Side-chain substitutions in a minibinder against a RelE/ParE family protein

Target, a RelE/ParE family plasmid stabilization system protein from Coriobacteriales: MYKVEYLPLALRDVTEIVSYIAGDLQNPRAAEKLAQEFMAVGDGLQSMPYRRRVYQTIRPLAHEYRALRVENYLMFYWIDEDAQVVTVARVIYRGASIASKLAPVS

Starting binder, 64 residues: NEQEEKELFMAVTQFSEAQKARFLRRIFAEIAELRKDPGNVVNRVKAKVLAMFLKRQAKSIASQ

Folding the sequences together gives this model.
Amino acid sequence: MYKVEYLPLALRDVTEIVSYIAGDLQNPRAAEKLAQEFMAVGDGLQSMPYRRRVYQTIRPLAHEYRALRVENYLMFYWIDEDAQVVTVARVIYRGASIASKLAPVS
Amino acid sequence: NEQEEKELFMAVTQFSEAQKARFLRRIFAEIAELRKDPGNVVNRVKAKVLAMFLKRQAKSIASQ
């Protein structure tokens, strides 16, 4: 069983999404429900984190990212098999320019 | 220092225990700041969401 950790940037992504839905869309209940769903999906990565395929890009990235879809968002994570840790790095709106938001390998 | 934090976290694949402790303290401080304006519904929801993350991260660290 893996430990699931979140990068600060992933947490900032979530709070920005929550702020948009709760504030701009004036739907605080939907914002809270979505955040709970992110957490539930993230908790599921404690087991079977390899079930999702590597997210393919044209340019190389710093990590082998995998993606989980939650509504209109993608949760990006990678697996450190030696440490037995899954790291959730970003939570990105599915319609955004995803390649620009993931860290490249220089 | 948002850009500095972004660059640090994107470059680091694993946090030390000290870095994890600082991260948890920053989340806790953010929750406290949001709760200073309880009439703001956005701040209340953000504080609740951050509390959910804090609980999980603290549990993960304690188990190591």
């Amino acid at each position: 069983m893996y430990k699931v950790e979140y990068l600060p940037l992933a947490l900032r992504d979530v709070t920005e999404i929550v702020s948009y839905i709760a504030g701009d869309l004036q739907n605080p209940r939907a914002a809270e429900k979505l955040a709970q769903e992110f957490m539930a999906v993230g908790d599921g990565l404690q087991s079977m984190p390899y079930r999702r395929r590597v997210y393919q890009t044209i340019r190389p990235l710093a990590h082998e990212y995998r993606a989980l879809r939650v509504e209109n968002y993608l949760m990006f994570y990678w697996i450190d098999e030696d440490a037995q840790v899954v790291t959730v790095a970003r939570v990105i709106y599915r319609g955004a320019s995803i390649a620009s938001k993931l860290a490249p390998v220089s | 220092n948002e850009q500095e934090e972004k660059e640090l976290f994107m470059a680091v694949t694993q946090f030390s225990e000290a870095q994890k402790a600082r991260f948890l303290r920053r989340i806790f401080a953010e929750i406290a700041e949001l709760r200073k304006d309880p009439g703001n519904v956005v701040n209340r929801v953000k504080a609740k969401v951050l509390a959910m993350f804090l609980k999980r991260q603290a549990k993960s660290i304690a188990s190591q």

The site combines a helical face of the target, including Leu11, Val14, Val18, Ala35 and Met39, with a strand carrying Glu5 and Tyr6. The binder's third helix lies along this face and forms salt bridges to target Glu32 and Asp43, while its second helix meets target Pro8 and Leu11.

All structures and outcomes here come from computed predictions, with no affinity measured. Each variant is built on the current lead, the best design so far, and compared with it. Residues belong to the binder unless marked as the target's.

1. What does Ser60→His do in the third helix? Predicted affinity rises sharply, and this variant becomes the current lead. Serine only grazes the target strand, whereas histidine packs against target Lys3 and Glu5 and hydrogen-bonds to the latter. The binder also shifts, gaining backbone hydrogen bonds from Leu8 to target Leu9 and from Val12 to target Glu5, so the benefit may owe much to the new pose.

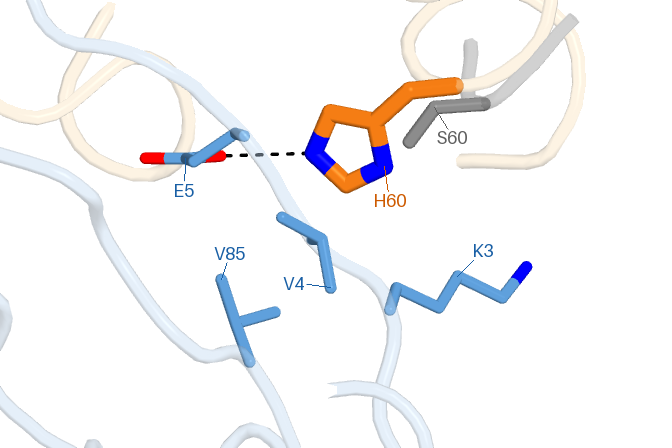
Ser60→His beside target Lys3, Val4, Glu5 and Val85, with the old side chain gray, the new one orange and target residues blue. In every panel, a dashed line is a polar contact in that particular model; the text counts only contacts that most of the models share.

2. How do Lys48→Thr, Met52→Tyr and Arg56→Tyr fare together? Predicted binding is far weaker. In the current lead, these third-helix residues supply salt bridges to target Glu32 and Asp43 and packing against target Gln36 and Met39. The variant cannot be placed reliably, so its contacts offer no explanation, though two bulky rings may be hard to accommodate.

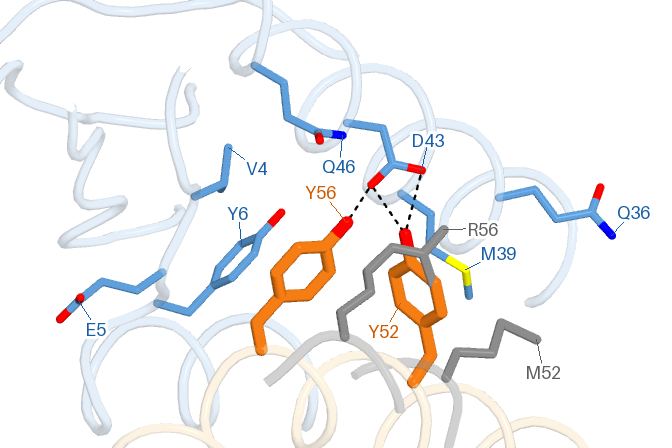
Arg56→Tyr and Met52→Tyr near target Tyr6, Gln36, Met39 and Asp43.

3. What follows from Glu7→Asp, Leu8→Tyr and Gln64→Asn? The result is a large predicted loss. Leu8, in the first helix, rests against target Pro8 and Leu9, but tyrosine makes only glancing contact and loses the backbone bond to target Leu9. The backbone bonds from Val12 and Thr13 to target Glu5 also go. Asp7 gains a salt bridge to target Arg12, and position 64 has little contact to lose, making Tyr8 the likeliest cause.

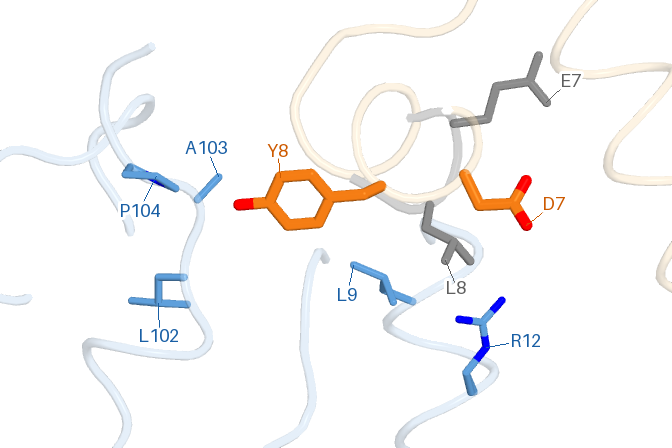
Leu8→Tyr and Glu7→Asp near target Leu9, Arg12, Ala103 and Pro104, with the old binder overlaid on the new pose.

4. How does the complex respond to Leu8→Phe with Arg56→Glu? The pair is predicted to destabilize it greatly. Phe8 has no lasting target contact, the pose moves, and the backbone bonds to target Glu5 vanish again. Glu56 still meets target Met39 but puts a negative charge beside target Asp43, where arginine formed a salt bridge. Either substitution could be responsible.

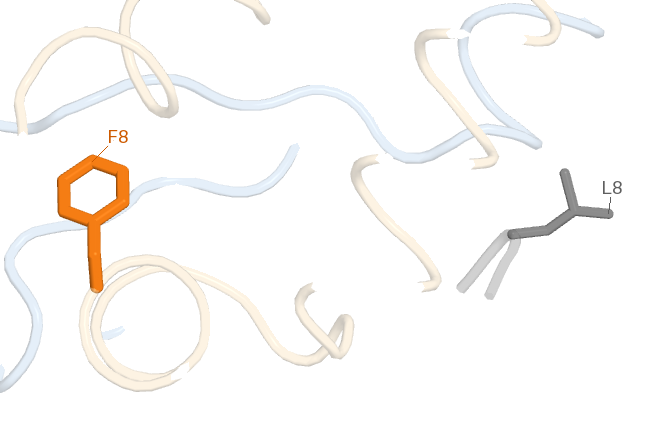
Leu8→Phe, with the old binder overlaid on the new pose.

5. What comes of Ala11→Pro and Ile27→Asn? Predicted binding is stronger, and both enter the current lead. In the loop after the first helix, proline settles against target Leu7, which alanine only brushed, and its ring may also stiffen the loop. Asn27 gives up the second helix's isoleucine contact with target Leu11. Proline seems the more plausible contributor, but the two are not separated.

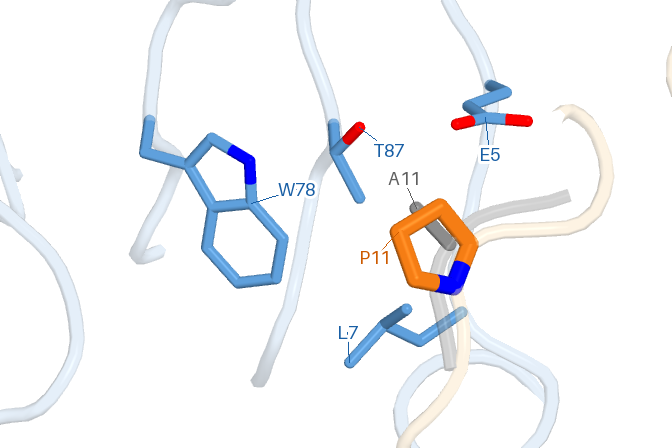
Ala11→Pro beside target Glu5, Leu7, Trp78 and Thr87.

6. Does Ala29→Lys alter the prediction? Predicted affinity holds level, and the current lead stays. Neither side chain at this second-helix position keeps contact with the target, so the added charge probably faces solvent.

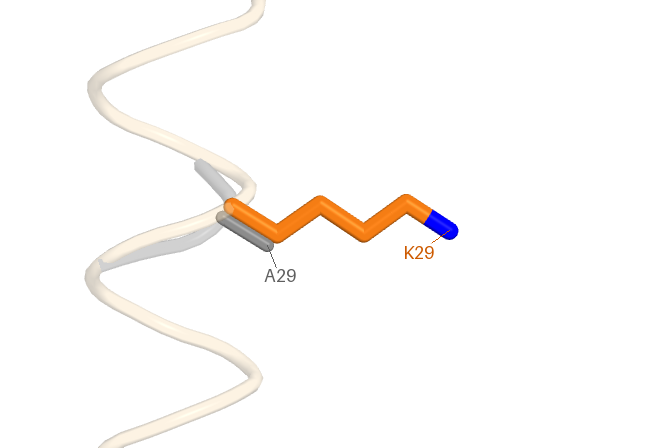
Ala29→Lys, with no target residue near enough to draw.

7. What is the effect of Ala58→Ile and Lys59→Glu? The variant is about equal by the score and is not kept. Neither third-helix position engages the target before or after. Nearby His60 gains packing with target Val85 and loses its hydrogen bond to target Glu5, suggesting that this bond is dispensable.

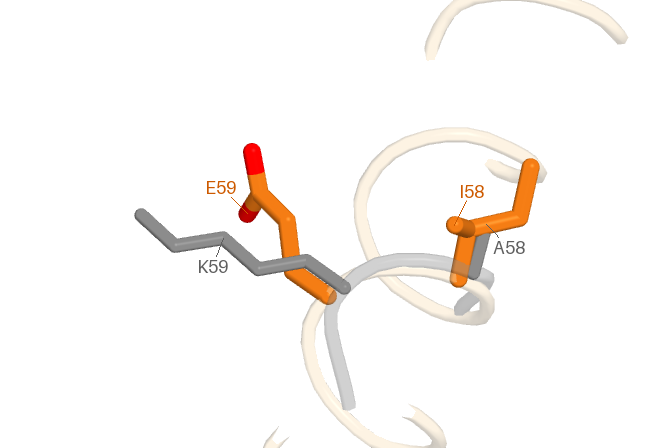
Ala58→Ile and Lys59→Glu, with no target residue in drawing range.

8. How do Val49→Leu and Phe53→Gln perform in the third helix? Predicted affinity falls steeply. Phe53 sits among target Tyr6, Leu11, Val14, Phe38 and Met39. Glutamine retains only the Leu11 packing there, adding a hydrogen bond to the backbone of target Tyr6. Leu49 trades target Val18 and Ala35 for Val14 and Met39. A polar group probably fills this hydrophobic patch poorly, although the longer leucine may share the blame.

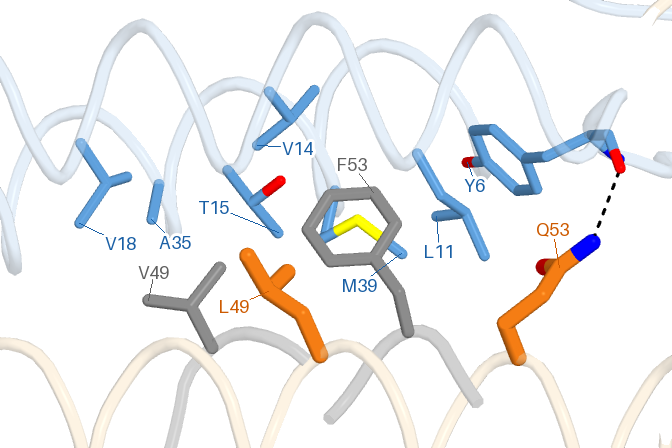
Phe53→Gln and Val49→Leu among target Tyr6, Leu11, Val14, Val18, Ala35 and Met39.

9. Where do Val45→Leu and His60→Lys leave the design? It is far inferior by the score. Leu45 keeps valine's contacts with target Val18, Pro28 and Glu32 and adds target Ala31. Lys60 still touches target Glu5, without the hydrogen bond, and brings its positive charge close to target Lys3. Repulsion is a reasonable explanation, but extra bulk at 45 could also disturb how the helix sits.

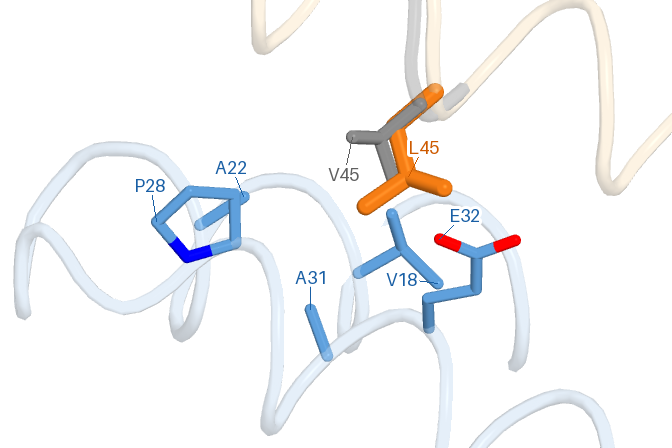
Val45→Leu among target Val18, Ala22, Pro28, Ala31 and Glu32.

10. What happens with Phe9→His, Asn27→Pro and Asp37→Asn? Predicted binding is much weaker. His9 loosens phenylalanine's contact with target Leu9, while positions 27 and 37 stay clear of the target. Proline lacks the amide hydrogen used in helical hydrogen bonding, so Pro27 may distort the second helix, a cost that direct contacts would not show.

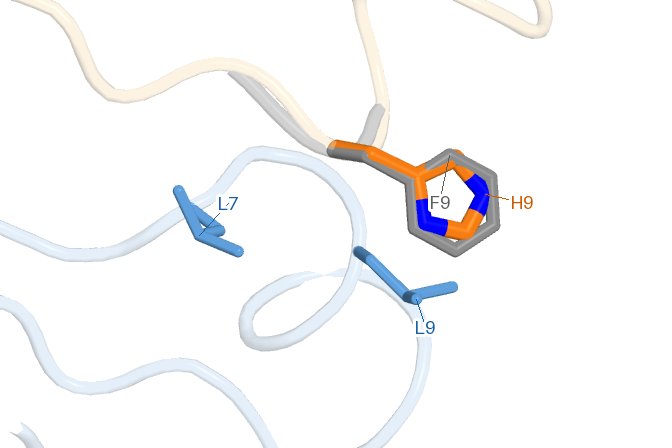
Phe9→His beside target Leu7 and Leu9.

11. What if Phe9→His comes with Glu7→Asp and Lys46→Ala? Predicted affinity is essentially unchanged, and none is carried forward. His9 again only skims target Leu9, and position 7 remains marginal. Ala46 gives up lysine's packing against target Ser19, which Val42 takes over. Tolerance of His9 here points toward Pro27 or Asn37 as the previous variant's problem.

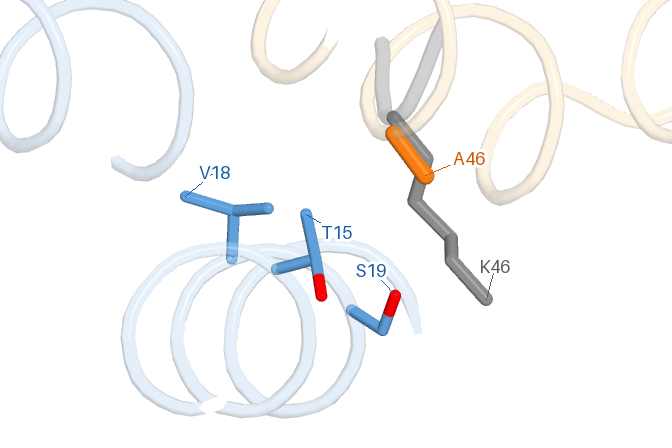
Lys46→Ala near target Thr15, Val18 and Ser19.

12. How does Pro11→His with Val49→Trp compare? It brings a large predicted loss. Trp49 leaves target Val18, spreads across target Leu11, Val14, Ala35 and Met39, and hydrogen-bonds to target Thr15. Meanwhile the binder shifts, His11 loses proline's contact with target Leu7, and Leu8 lets go of target Pro8 and Leu9. The large ring may win local contacts by displacing the rest of the binder, though His11 could contribute.

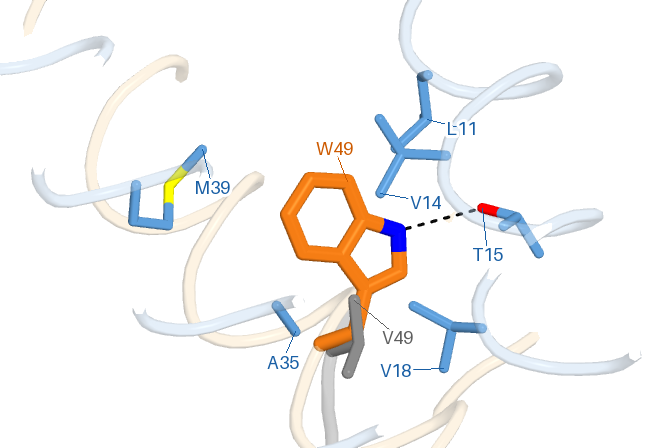
Val49→Trp among target Leu11, Val14, Thr15, Val18, Ala35 and Met39.

13. What do Ala58→Ile, Lys59→Glu and His60→Val do together? They are predicted to stabilize the complex, and all three join the current lead. Positions 58 and 59 still make no contact, and that pair was neutral in variant 7, which implicates Val60. Yet valine only brushes target Val4 and Glu5, giving up histidine's packing and hydrogen bond. The contacts do not explain this gain.

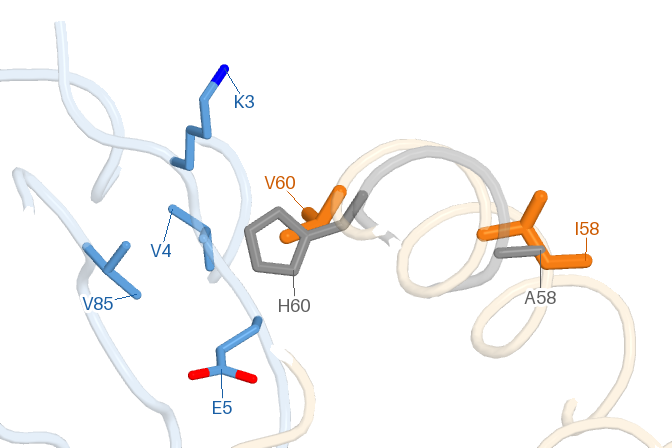
His60→Val and Ala58→Ile, shown with target Lys3, Val4, Glu5 and Val85.

14. What results from Met10→Tyr, Val42→Thr and Arg56→Val? Predicted binding is about as strong as before, so the current lead stands. Tyr10 stays peripheral, and Thr42 keeps target Ala22 while adding target Gly23. Val56 loses the salt bridge to target Asp43 but lies against target Tyr6 and Met39, suggesting that nonpolar packing can stand in for the charge pair.

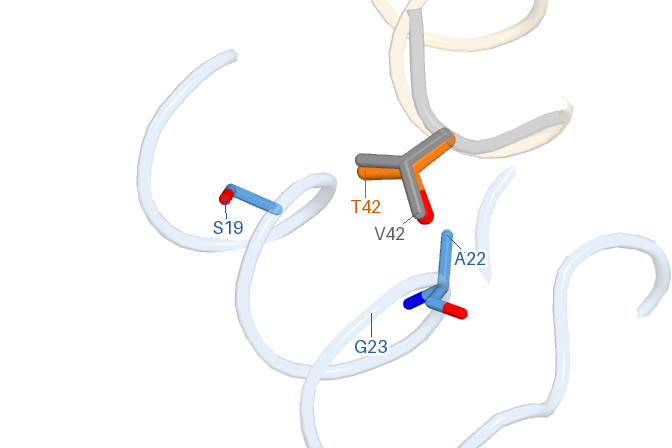
Val42→Thr beside target Ser19, Ala22 and Gly23.

15. How do Leu8→Met, Pro11→His and Val49→Met rank? The variant is markedly inferior by the score. Met8 keeps the backbone bond to target Leu9, but its packing moves from that residue to target Arg12. His11 gains contacts, including a hydrogen bond to target Glu5, while Thr13 loses one to the same residue. Met49 leaves target Val18 for Val14 and Thr15. The longer side chains may upset an existing fit, with no single cause isolated.

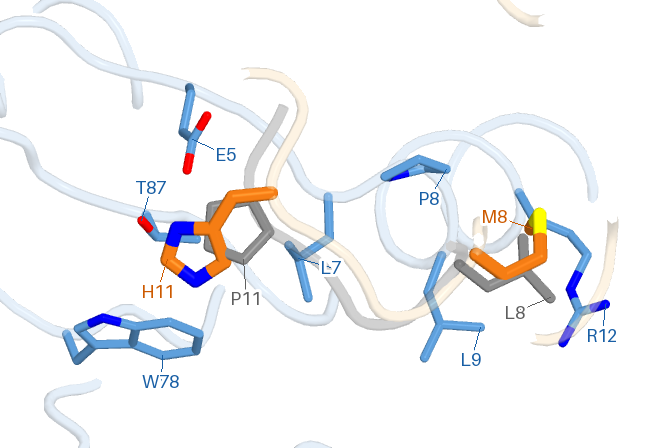
Pro11→His and Leu8→Met near target Glu5, Leu7, Pro8, Leu9, Arg12, Trp78 and Thr87.

16. What about Lys48→Thr with Ser63→Glu? There is no clear predicted gain or loss, and neither is kept. Thr48 surrenders the salt bridge to target Glu32, and Glu63 loses serine's hydrogen bond to target Lys3. Both polar links appear to add little, perhaps because water competes for them. This also shifts suspicion in variant 2 toward the tyrosines.

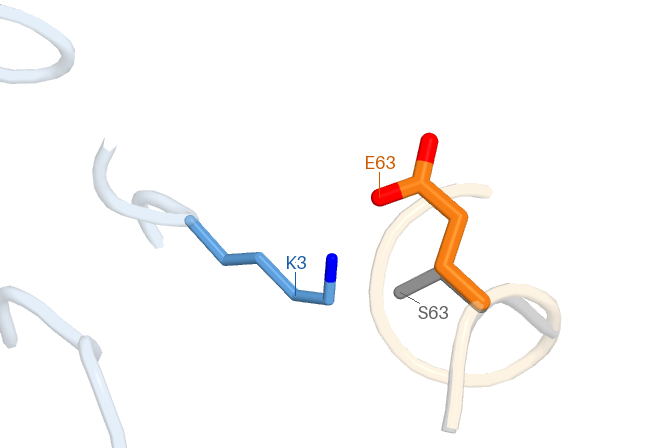
Ser63→Glu beside target Lys3.

17. What changes with Met10→Leu and Phe23→Ile? Predicted affinity falls. Loop position 10 only skims target Leu7 and Pro8 with either residue. In the second helix, Phe23 spans target Pro8 and Leu11, whereas isoleucine reaches only the proline. That shorter reach is the likelier cause, and Phe15 also loses its contact with target Pro8.

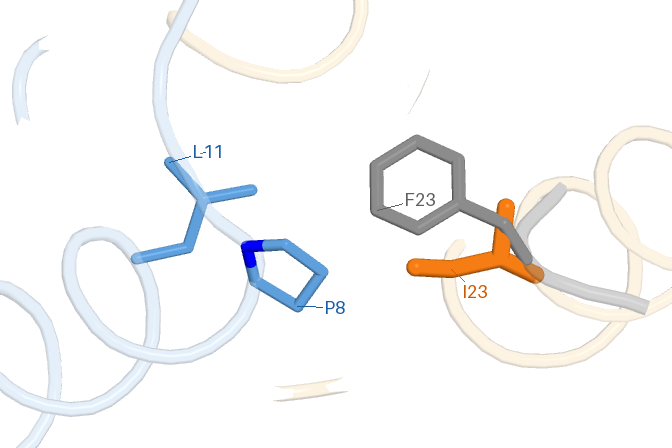
Phe23→Ile beside target Pro8 and Leu11.

18. What does Glu7→Asp do alone? The score is practically the same, and glutamate stays. Both acidic side chains merely graze target Pro8, which supports the inference that Asp7 was not behind the loss in variant 3.

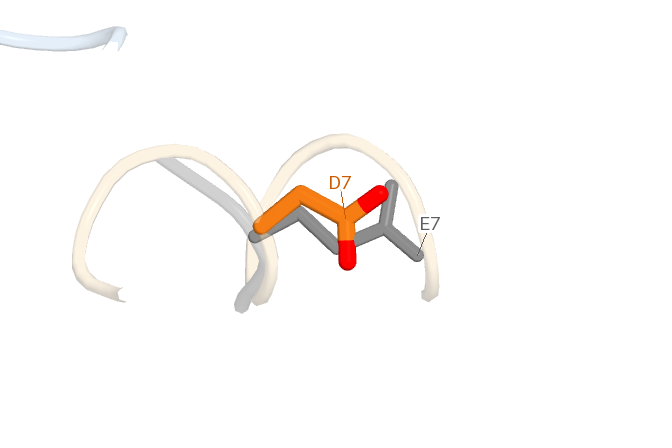
Glu7→Asp, with no target residue close enough to show.

19. How do Phe53→Leu and Arg56→Ile fare? Predicted binding remains comparable, and the current lead is retained. Leu53 keeps target Tyr6, Leu11, Val14 and Met39, though it misses target Ala35 and Phe38. Ile56 keeps target Met39 and exchanges the salt bridge for packing against target Tyr6. Set beside variant 8, this suggests that hydrophobic character matters more at 53 than an aromatic ring.

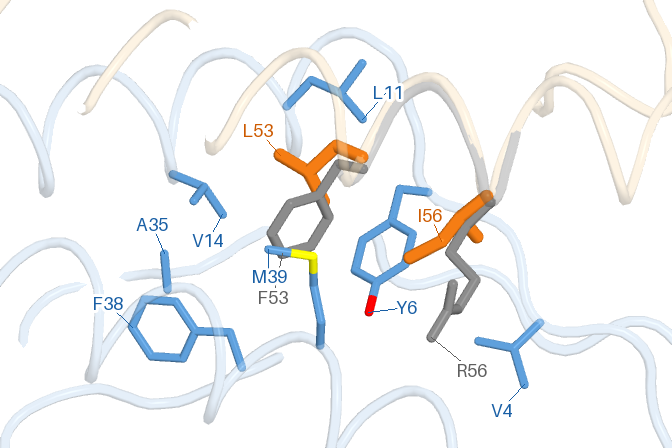
Phe53→Leu and Arg56→Ile among target Tyr6, Leu11, Val14, Ala35, Phe38 and Met39.

The best design is variant 13, far superior to the start by the score. It carries Ala11→Pro, Ile27→Asn, Ala58→Ile, Lys59→Glu and Ser60→Val, the last by way of histidine.

Its sequence: NEQEEKELFMPVTQFSEAQKARFLRRNFAEIAELRKDPGNVVNRVKAKVLAMFLKRQIEVIASQ

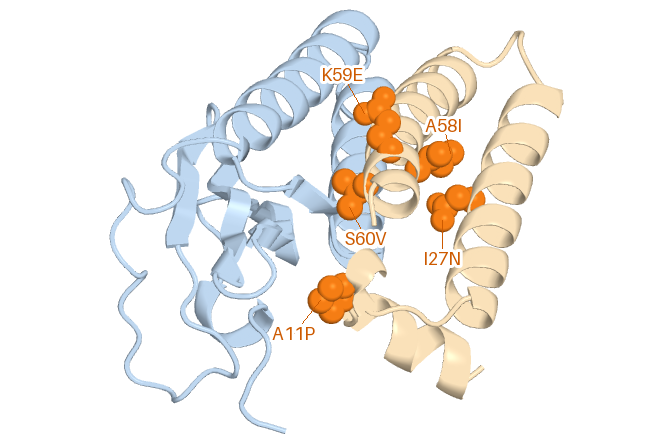
The whole final complex, with the target pale blue, the binder pale orange and side chains that differ from the start as orange spheres.

Against this target, the predictions favor hydrophobic side chains sized to fit its helical face. Position 53 suits phenylalanine or leucine, and position 23 suits phenylalanine spanning target Pro8 and Leu11. Position 49 appears to want compact valine against target Val18 and Ala35: every larger replacement accompanies a large predicted loss, although none is tested alone.

Along the target's Glu5 to Leu9 stretch, the predictions favor Leu8, Pro11 and a pose that preserves the backbone hydrogen bonds of residues 8, 12 and 13. At position 60, valine ranks above histidine, and histidine well above serine. The salt bridges from 48 and 56 appear optional, with threonine tolerated at 48 and valine or isoleucine at 56.

On the evidence of combined substitutions, the predictions favor avoiding aromatic rings at 8, histidine at 11, glutamine at 53, paired tyrosines at 52 and 56, proline within the second helix, and like charges beside target Lys3 or Asp43.